Designing an antibody Fv against human COQ4

A loop tyrosine is the lone aromatic residue at our site on human COQ4, the mitochondrial ubiquinone biosynthesis protein. Most of the other residues there, spread over helices and loops, are charged or polar.

Target sequence: SDGAGPLYSHHLPTSPLQKGLLAAGSAAMALYNPYRHDMVAVLGETTGHRTLKVLRDQMRRDPEGAQILQERPRISTSTLDLGKLQSLPEGSLGREYLRFLDVNRVSPDTRAPTRFVDDEELAYVIQRYREVHDMLHTLLGMPTNILGEIVVKWFEAVQTGLPMCILGAFFGPIRLGAQSLQVLVSELIPWAVQNGRRAPCVLNLYYERRWEQSLRALREELGITAPPMHVQGLA

Starting Fv: VH: QVQLVQSGAEVKKPGASVKVSCKASGYTFTDYYMHWVRQAPGQGLEWMGYINPNSGGTKYAQNFQDRVTMTRDTSISTAYMELSRLRSDDTAVYYCAREGKTDRIWGSFDYWGQGTTVTVSS VL: DIVMSQSPSSLSASVGDRVTITCKSSQSVLYSSNNKNYLAWYQQKPGKSPKLLIYWASTRESGVPDRFSGSGSGTDFTLTISSLQPEDFATYYCQQYYSTYTFGQGTKLEIK

Here is the predicted structure of the unmutated complex.
């Protein structure tokens, strides 16, 4: 730009009209093909401004959350020491996170950089949310199949209020078979909502400092209960 | 054994800068935050800031924000604190202190360096 | 920022005495997520660096004698030395580590 740098790396400033068009287009594309993670990212960035401010403000008031905002940790292949995680005791957060990555064949790397958030700090908040999403799977004991992802979205919708999480929670079930839908509605949604309301904001957790913590102890600290069933085989 | 060994005493003139080092041994340097605390003669303890030696991330106390820089060299397990634009009221003993891991979150300061006396006089 | 106030500023006591030092914070240092008070006590002898005595308001650091105990919650905290020994004459500081890191002004404990 003309003597002023961008607000952050990859920032693309957009007008409110452009944001509206990106939000509408990305929502349509994400509903049509839920695996368009790039469209989910665009949707979150263009619709989340007010909610991201609320999340950032509550992070500032929490001492652990404030430390995260100050230090701006990242979770990626370049920042994680996978060998160290492998050496941790069975049942620790770090060991179970590594197990989650291996079992589900996922990488800790984020998909696309944040582009459409017009505030540097809020851009970090949404980036952090994306990076810790897999941690929420580990914490809740949910696989990455369609049913597991929907359950996590219900938890995230209650916790964050992000429009993309709300849309995913309500419209994701459209792709489920009758048996999975019945279990979701009767058992899993109530469980996810209850835990989302009870637990403190999970964005306030500095996961990188907690790798050695027992996952059982962490769940007890947060008030997170065991899921009512194993979801792995139900997709 | 955990040990924090600081650099020697310094005498500086107003307007100069001082850089104090703190070499850690007996533990994994990058696993524990390092803090700096100063104590003016006859006064109490004043927290100056910390560094996360793993990432290099820092947080400074508000009244030092524009004058202090904290760095580290992980290859020699050493933390540094640099204070610029020195004034006579910066005369103090400067301590490094390690933040303990009592429940895998942040903690109190379990090990302290021996202190470095910095005297600022014309 | 959380201000820490200690009382008294100085105290004279004899070997064998029971002493108490109080510390008040301007805001609660109780973290509701884990129900712990982020309050520590340090001992500093002349010419020496501080030594951690108590963390989480009441948990004794390894190697600290039983005569040192901490109590309190929220905003009001107390360090108690049940039977003073000659080596206990020092300056004592409370510290909050809930939000940033601030120290009380210190309490000097002198013989006699």
């Amino acid at each position: 730009s003309d003597g002023a740098g961008p607000l952050y790396s990859h920032h693309l400033p957009t007008s409110p009209l452009q944001k509206g068009l990106l939000a509408a287009g990305s929502a349509a594309m994400a509903l049509y093909n839920p695996y368009r993670h790039d469209m989910v990212a665009v949707l979150g960035e263009t619709t989340g401004h007010r909610t991201l401010k609320v999340l950032r403000d509550q992070m500032r008031r929490d001492p652990e959350g404030a430390q995260i905002l100050q230090e701006r940790p990242r979770i990626s292949t370049s920042t994680l020491d996978l060998g160290k995680l492998q050496s941790l005791p069975e049942g620790s957060l770090g060991r179970e996170y590594l197990r989650f990555l291996d079992v589900n064949r996922v990488s800790p790397d984020t998909r696309a950089p944040t582009r459409f958030v017009d505030d540097e700090e809020l851009a970090y908040v949404i980036q952090r949310y994306r990076e810790v999403h897999d941690m929420l799977h580990t914490l809740l004991g949910m696989p990455t199949n369609i049913l597991g992802e929907i359950v996590v979205k219900w938890f995230e919708a209650v916790q964050t209020g992000l429009p993309m999480c709300i849309l995913g929670a309500f419209f994701g079930p459209i792709r489920l078979g009758a048996q999975s839908l019945q279990v979701l509605v009767s058992e899993l949604i109530p469980w996810a909502v209850q835990n989302g309301r009870r637990a403190p904001c999970v964005l306030n957790l500095y996961y990188e400092r907690r790798w050695e913590q027992s996952l059982r102890a962490l769940r007890e600290e947060l008030g997170i209960t065991a899921p009512p069933m194993h979801v792995q085989g139900l997709a | 054994q955990v040990q924090l060994v600081q650099s020697g005493a310094e005498v500086k003139k107003p307007g100069a800068s001082v850089k104090v080092s703190c070499k850690a041994s007996g533990y994994t340097f990058t696993d524990y935050y390092m803090h700096w605390v100063r104590q003016a003669p006859g006064q109490g303890l004043e927290w100056m800031g910390y560094i996360n030696p793993n990432s290099g991330g820092t947080k400074y106390a508000q009244n030092f924000q524009d004058r202090v820089t904290m760095t580290r060299d992980t290859s020699i397990s050493t933390a540094y604190m640099e204070l610029s634009r020195l004034r006579s009221d910066d005369t103090a003993v400067y301590y490094c202190a390690r933040e303990g891991k009592t429940d895998r979150i942040w903690g109190s300061f379990d090990y302290w360096g021996q202190g470095t006396t910095v005297t600022v006089s014309s | 920022d959380i201000v820490m106030s200690q009382s008294p500023s100085s105290l004279s006591a004899s070997v064998g005495d029971r002493v108490t030092i109080t510390c008040k914070s301007s805001q609660s240092v109780l973290y509701s997520s884990n129900n712990k008070n982020y309050l520590a006590w340090y001992q500093q002898k002349p010419g020496k660096s501080p030594k951690l005595l108590i963390y989480w308001a009441s948990t004794r650091e390894s190697g600290v004698p039983d005569r040192f105990s901490g109590s309190g919650s929220g905003t009001d905290f107390t360090l108690t030395i049940s039977s003073l020994q000659p080596e206990d004459f020092a300056t004592y500081y409370c510290q909050q580590y809930y939000s940033t890191y601030t120290f009380g002004q210190g309490t000097k404990l002198e013989i006699k």

Binder residues carry HC or LC for the heavy or light chain, and unprefixed residues belong to the target. Numbering is sequential along each chain. All structures and outcomes here are computed, and none is measured.

Trial 1 makes HC R104->Y / LC S33->R in the starting Fv, and predicted binding tightens greatly. The start has no reliable placement on the target, but the edited Fv does. HC Y104, in CDR-H3, lies against R210, E212 and Q213. LC R33, in CDR-L1, forms salt bridges with D62, E64 and E221, touches P200 and hydrogen-bonds to the N204 backbone. The acidic cluster plausibly outweighs repulsion from nearby R210, though the trial cannot divide the credit between the edits. This becomes the working design.

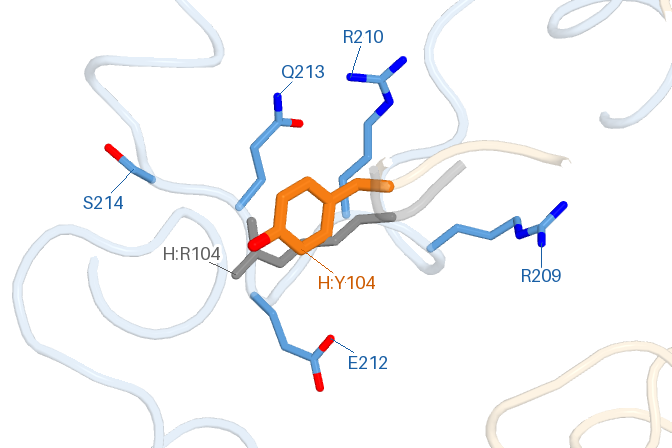
HC R104->Y beside R210, E212 and Q213, with the old side chain gray, the new one orange and target residues blue. In every panel, a dashed line is a polar contact in that particular model; some don't hold up in repeat predictions, and the text doesn't count them.

Trial 2, HC N54->D / HC G57->Y, is predicted to be strongly affinity-reducing. Neither CDR-H2 residue has a lasting target contact beforehand, yet the Fv loses its reliable placement. Contacts do not explain this, though replacing a flexible glycine or adding a charge could disturb the loop. Both edits are dropped.

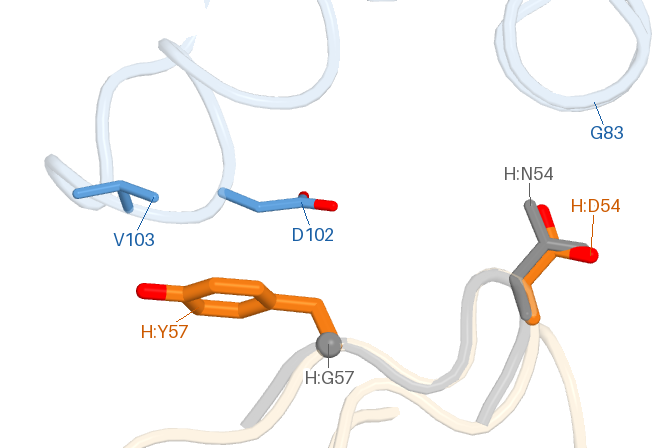
HC N54->D / HC G57->Y near G83, D102 and V103, with the old binder overlaid on the new pose.

Trial 3 makes HC K59->Y / HC Q65->K, and the computed consequence for complex formation is a loss. In CDR-H2, HC Y59 rests on Q70 as the lysine does, while framework position HC 65 stays out of contact. HC Y50 takes over hydrogen bonding to Q67 from HC Y33, and the HC T58 backbone loses its bond to Q70. The ring may displace its neighbors without gaining a partner. Neither edit is kept.

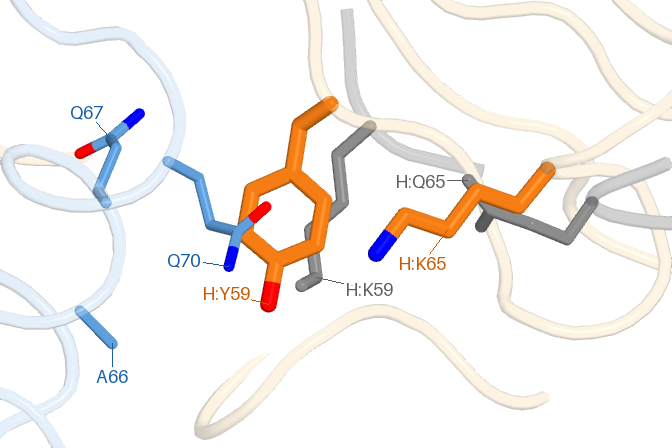
HC K59->Y / HC Q65->K, shown with A66, Q67 and Q70.

In trial 4, HC T102->P / LC T100->W is expected to benefit binding. In CDR-L3, LC W100 reaches A66 and Q70, where threonine makes no stable contact. Its broad indole plausibly covers this helix surface well. HC 102 stays off the target, but proline could reshape CDR-H3, so either edit may contribute. Both carry forward, although HC K101 loses its salt bridge to E212.

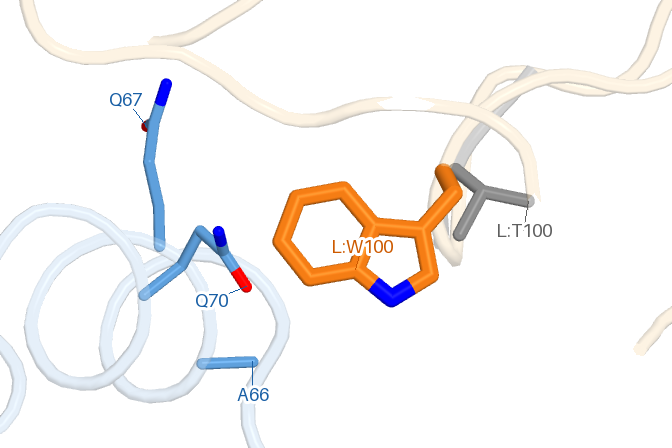
LC T100->W beside A66, Q67 and Q70.

Trial 5 builds HC Y104->N / LC Y31->N / LC Y98->W into the working design and loosens predicted binding. HC N104 hydrogen-bonds to the E212 backbone but gives up Q213. In CDR-L1, LC Y31 hydrogen-bonds to D62 and lies over D62 and P63, all of which asparagine loses. LC W98 simply keeps the CDR-L3 contact with P63. Removing ring surface probably costs more than the returning salt bridge from HC K101 to E212 repays. The edits are discarded.

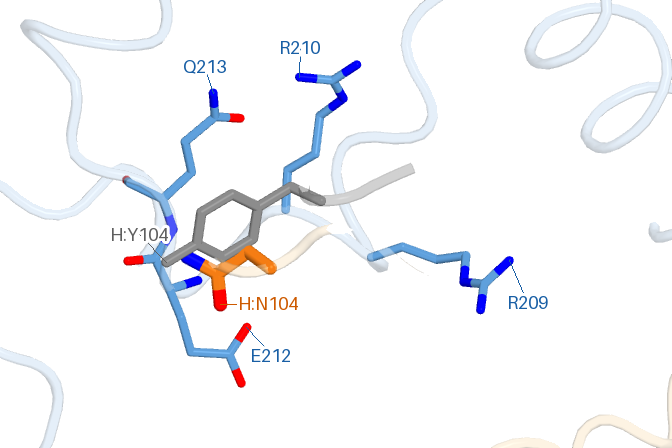
HC Y104->N among R209, R210, E212 and Q213.

For trial 6, HC Y50->R / HC K59->N / HC I105->Y / LC R33->M, the prediction is a large reduction in affinity. Beforehand, HC Y50 hydrogen-bonds to E71, HC K59 rests on Q70, HC I105 grazes E64 and R210, and LC R33 pairs with E64. Afterward, no dependable complex emerges. Losing that charge pair is one possible cause, but no single edit can be blamed. The working design stands.

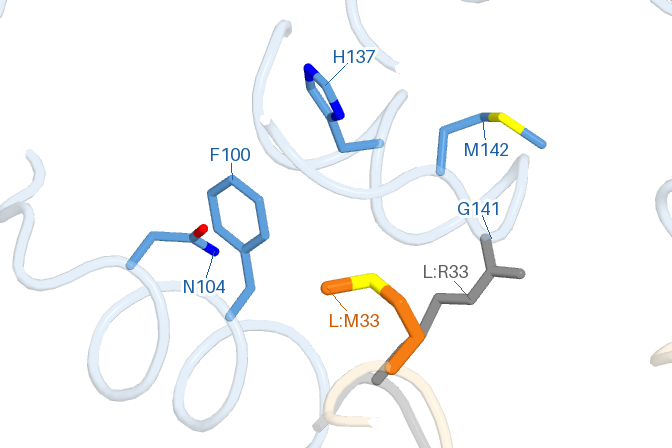
LC R33->M near F100, N104, H137 and M142, with the old binder overlaid on the new pose.

Trial 7 reworks CDR-H3 with HC G100->A / HC P102->T / HC D103->N / HC I105->Y / HC S108->Y, for a slight gain in modelled complex formation. Where isoleucine only brushes the target, HC Y105 lies against E221 and hydrogen-bonds to it, a natural role for a long side chain ending in a hydroxyl. The other edited positions have no lasting target contact but may adjust the loop. HC Y104 also gains R210, HC W106 gains Q67, and LC R33 bonds to the N204 backbone again. The whole set is kept, including the return to HC T102.

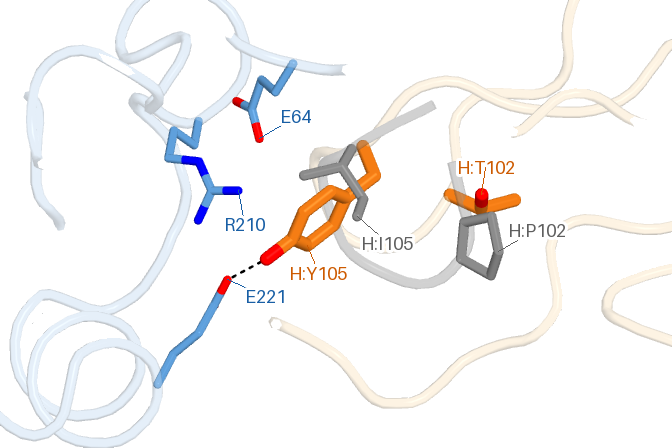
HC P102->T / HC I105->Y, shown with E64, R210 and E221.

In trial 8, HC A100->G / HC K101->Y is expected to be highly detrimental to binding. Within CDR-H3, HC A100 is off the target and HC K101 only skims E212, yet the edited Fv cannot be placed with confidence. So light a contact explains little, though loop shape or a positive charge near E212 may matter. Both edits are dropped.

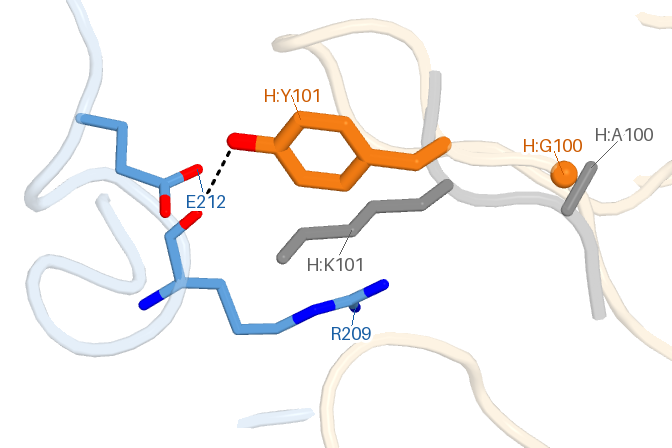
HC A100->G / HC K101->Y near R209 and E212.

Trial 9 introduces HC S55->T / HC A100->G and roughly preserves predicted binding. Neither HC 55, in CDR-H2, nor HC 100 engages the target before or after. Elsewhere, HC Y105 picks up E64 and LC R33 picks up P200, to no clear benefit. Glycine seems tolerable here, which points toward HC K101->Y as the main problem in trial 8. The working design is unchanged.

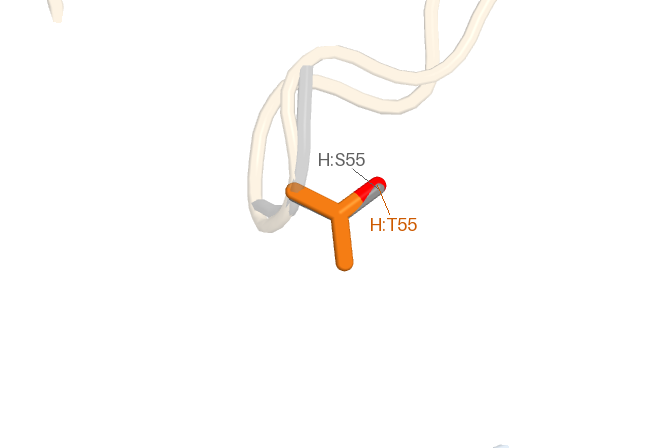
HC S55->T, with no target residue close enough to draw.

Trial 10, HC A100->G / HC W106->S, is computed to be affinity-reducing. In CDR-H3, HC W106 spreads across P63, E64 and Q67, whereas serine holds none of them. Its neighbor HC Y105 also lets go of E221. Given trial 9, removal of the indole is the likelier cause, and the ring may both cover the helix and brace the loop. Neither edit is kept.

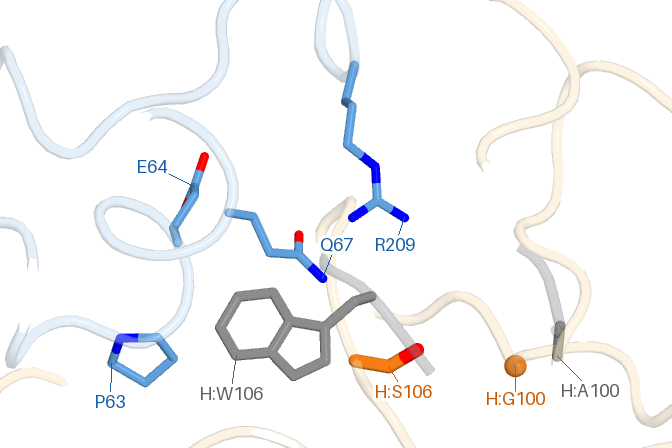
HC A100->G / HC W106->S beside P63, E64, Q67 and R209.

Trial 11 makes HC A100->G / HC W106->F / LC Y101->W, with a large predicted loss in complex formation. HC F106 retains P63 and Q67 but not E64, and LC 101, in CDR-L3, has no stable contact with either side chain. HC Y104 comes away from R210, E212 and Q213, while HC K101 approaches the like-charged K84. The result is worse than with serine at HC 106, so ring size there cannot be the whole explanation. The bulkier LC W101 may help displace CDR-H3. These edits are discarded.

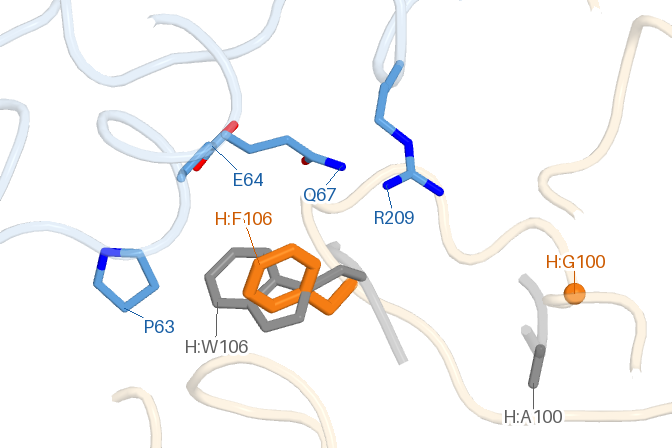
HC A100->G / HC W106->F beside P63, E64, Q67 and R209.

In trial 12, HC S55->T / LC Y97->H is expected to be slightly beneficial for binding. Neither position holds the target before or after, so any effect is presumably indirect, perhaps through CDR-L3, where LC 97 sits. The HC Y104 backbone gains a hydrogen bond to R210, and HC W106 trades P63 and Q67 for R209. LC R33 gains P200 but loses a salt bridge to D62. Both edits carry forward.

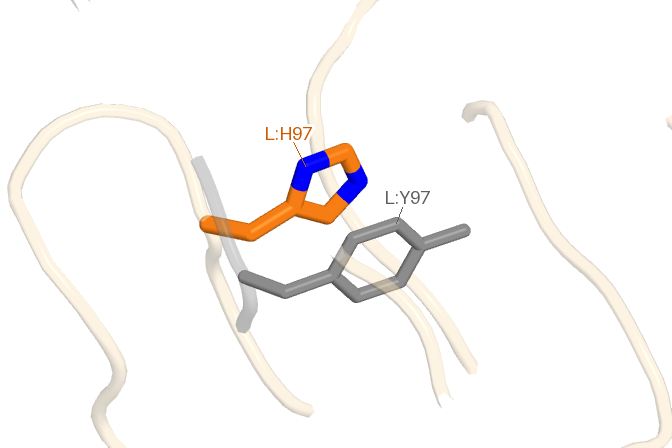
LC Y97->H, with no target residue near enough to appear.

Trial 13 places HC Y104->D alone in the working design and loosens predicted binding. Tyrosine lies along R210, E212 and Q213, with hydrogen bonds from its own backbone to R210 and to the backbone of Q213. Aspartate holds only Q213 and brings negative charge close to E221, which HC Y105 releases. Lost surface and repulsion probably both count, and a renewed salt bridge from HC K101 to E212 does not compensate. Tyrosine stays.

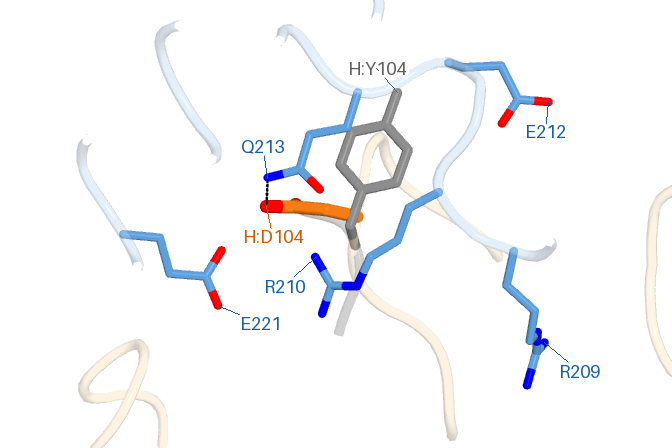
HC Y104->D among R210, E212, Q213 and E221.

Trial 14, LC R33->H, is predicted to be slightly affinity-reducing. Arginine pairs with E64, bonds to the N204 backbone and touches P200 and L205. Histidine keeps P200, meets L222 and hydrogen-bonds to E221, while HC Y104 loses its hold on R210. The new contacts, and relief from the like charge of R210, may explain why giving up the salt bridge costs so little. Arginine stays.

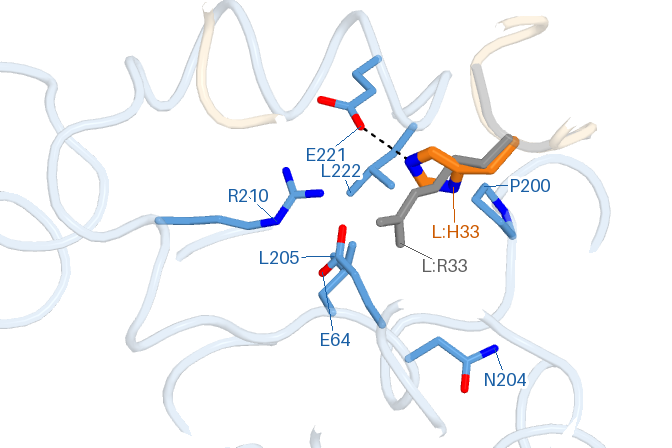
LC R33->H amid E64, P200, N204, E221 and L222.

The best design overall comes from trial 12. It has a confidently modelled interface and is predicted to bind far better than the start. It carries HC S55->T / HC G100->A / HC D103->N / HC R104->Y / HC I105->Y / HC S108->Y / LC S33->R / LC Y97->H / LC T100->W.

Final Fv: VH: QVQLVQSGAEVKKPGASVKVSCKASGYTFTDYYMHWVRQAPGQGLEWMGYINPNTGGTKYAQNFQDRVTMTRDTSISTAYMELSRLRSDDTAVYYCAREAKTNYYWGYFDYWGQGTTVTVSS VL: DIVMSQSPSSLSASVGDRVTITCKSSQSVLYSRNNKNYLAWYQQKPGKSPKLLIYWASTRESGVPDRFSGSGSGTDFTLTISSLQPEDFATYYCQQHYSWYTFGQGTKLEIK

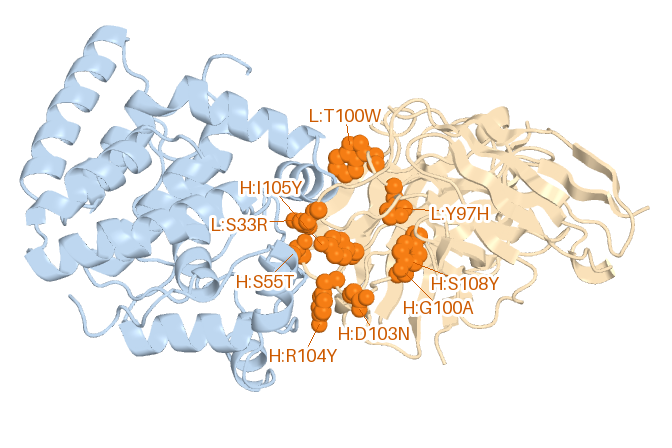
The whole final complex, with the target pale blue, the binder pale orange and side chains that differ from the start as orange spheres.

The predictions favor aromatic side chains laid across this polar surface, with a positive charge beside its acidic patch. Single edits give the clearest support to tyrosine at HC 104, along R210, E212 and Q213, and more mildly to arginine at LC 33, near E64. Combined edits suggest tryptophan at HC 106 and LC 100 against the helices, tyrosine at HC 105 for E221, and tyrosine at LC 31 over D62 and P63. In the final model, HC Y33, HC Y50 and HC N52 also hydrogen-bond to E71, while HC D31 pairs with K84 and HC E99 with R209, though none is tested alone.

The predictions disfavor small polar replacements for the contacting rings, including an acid at HC 104. They also argue for caution at HC 54, HC 57, HC 101 and LC 101, where edits accompany large predicted losses despite little or no contact beforehand.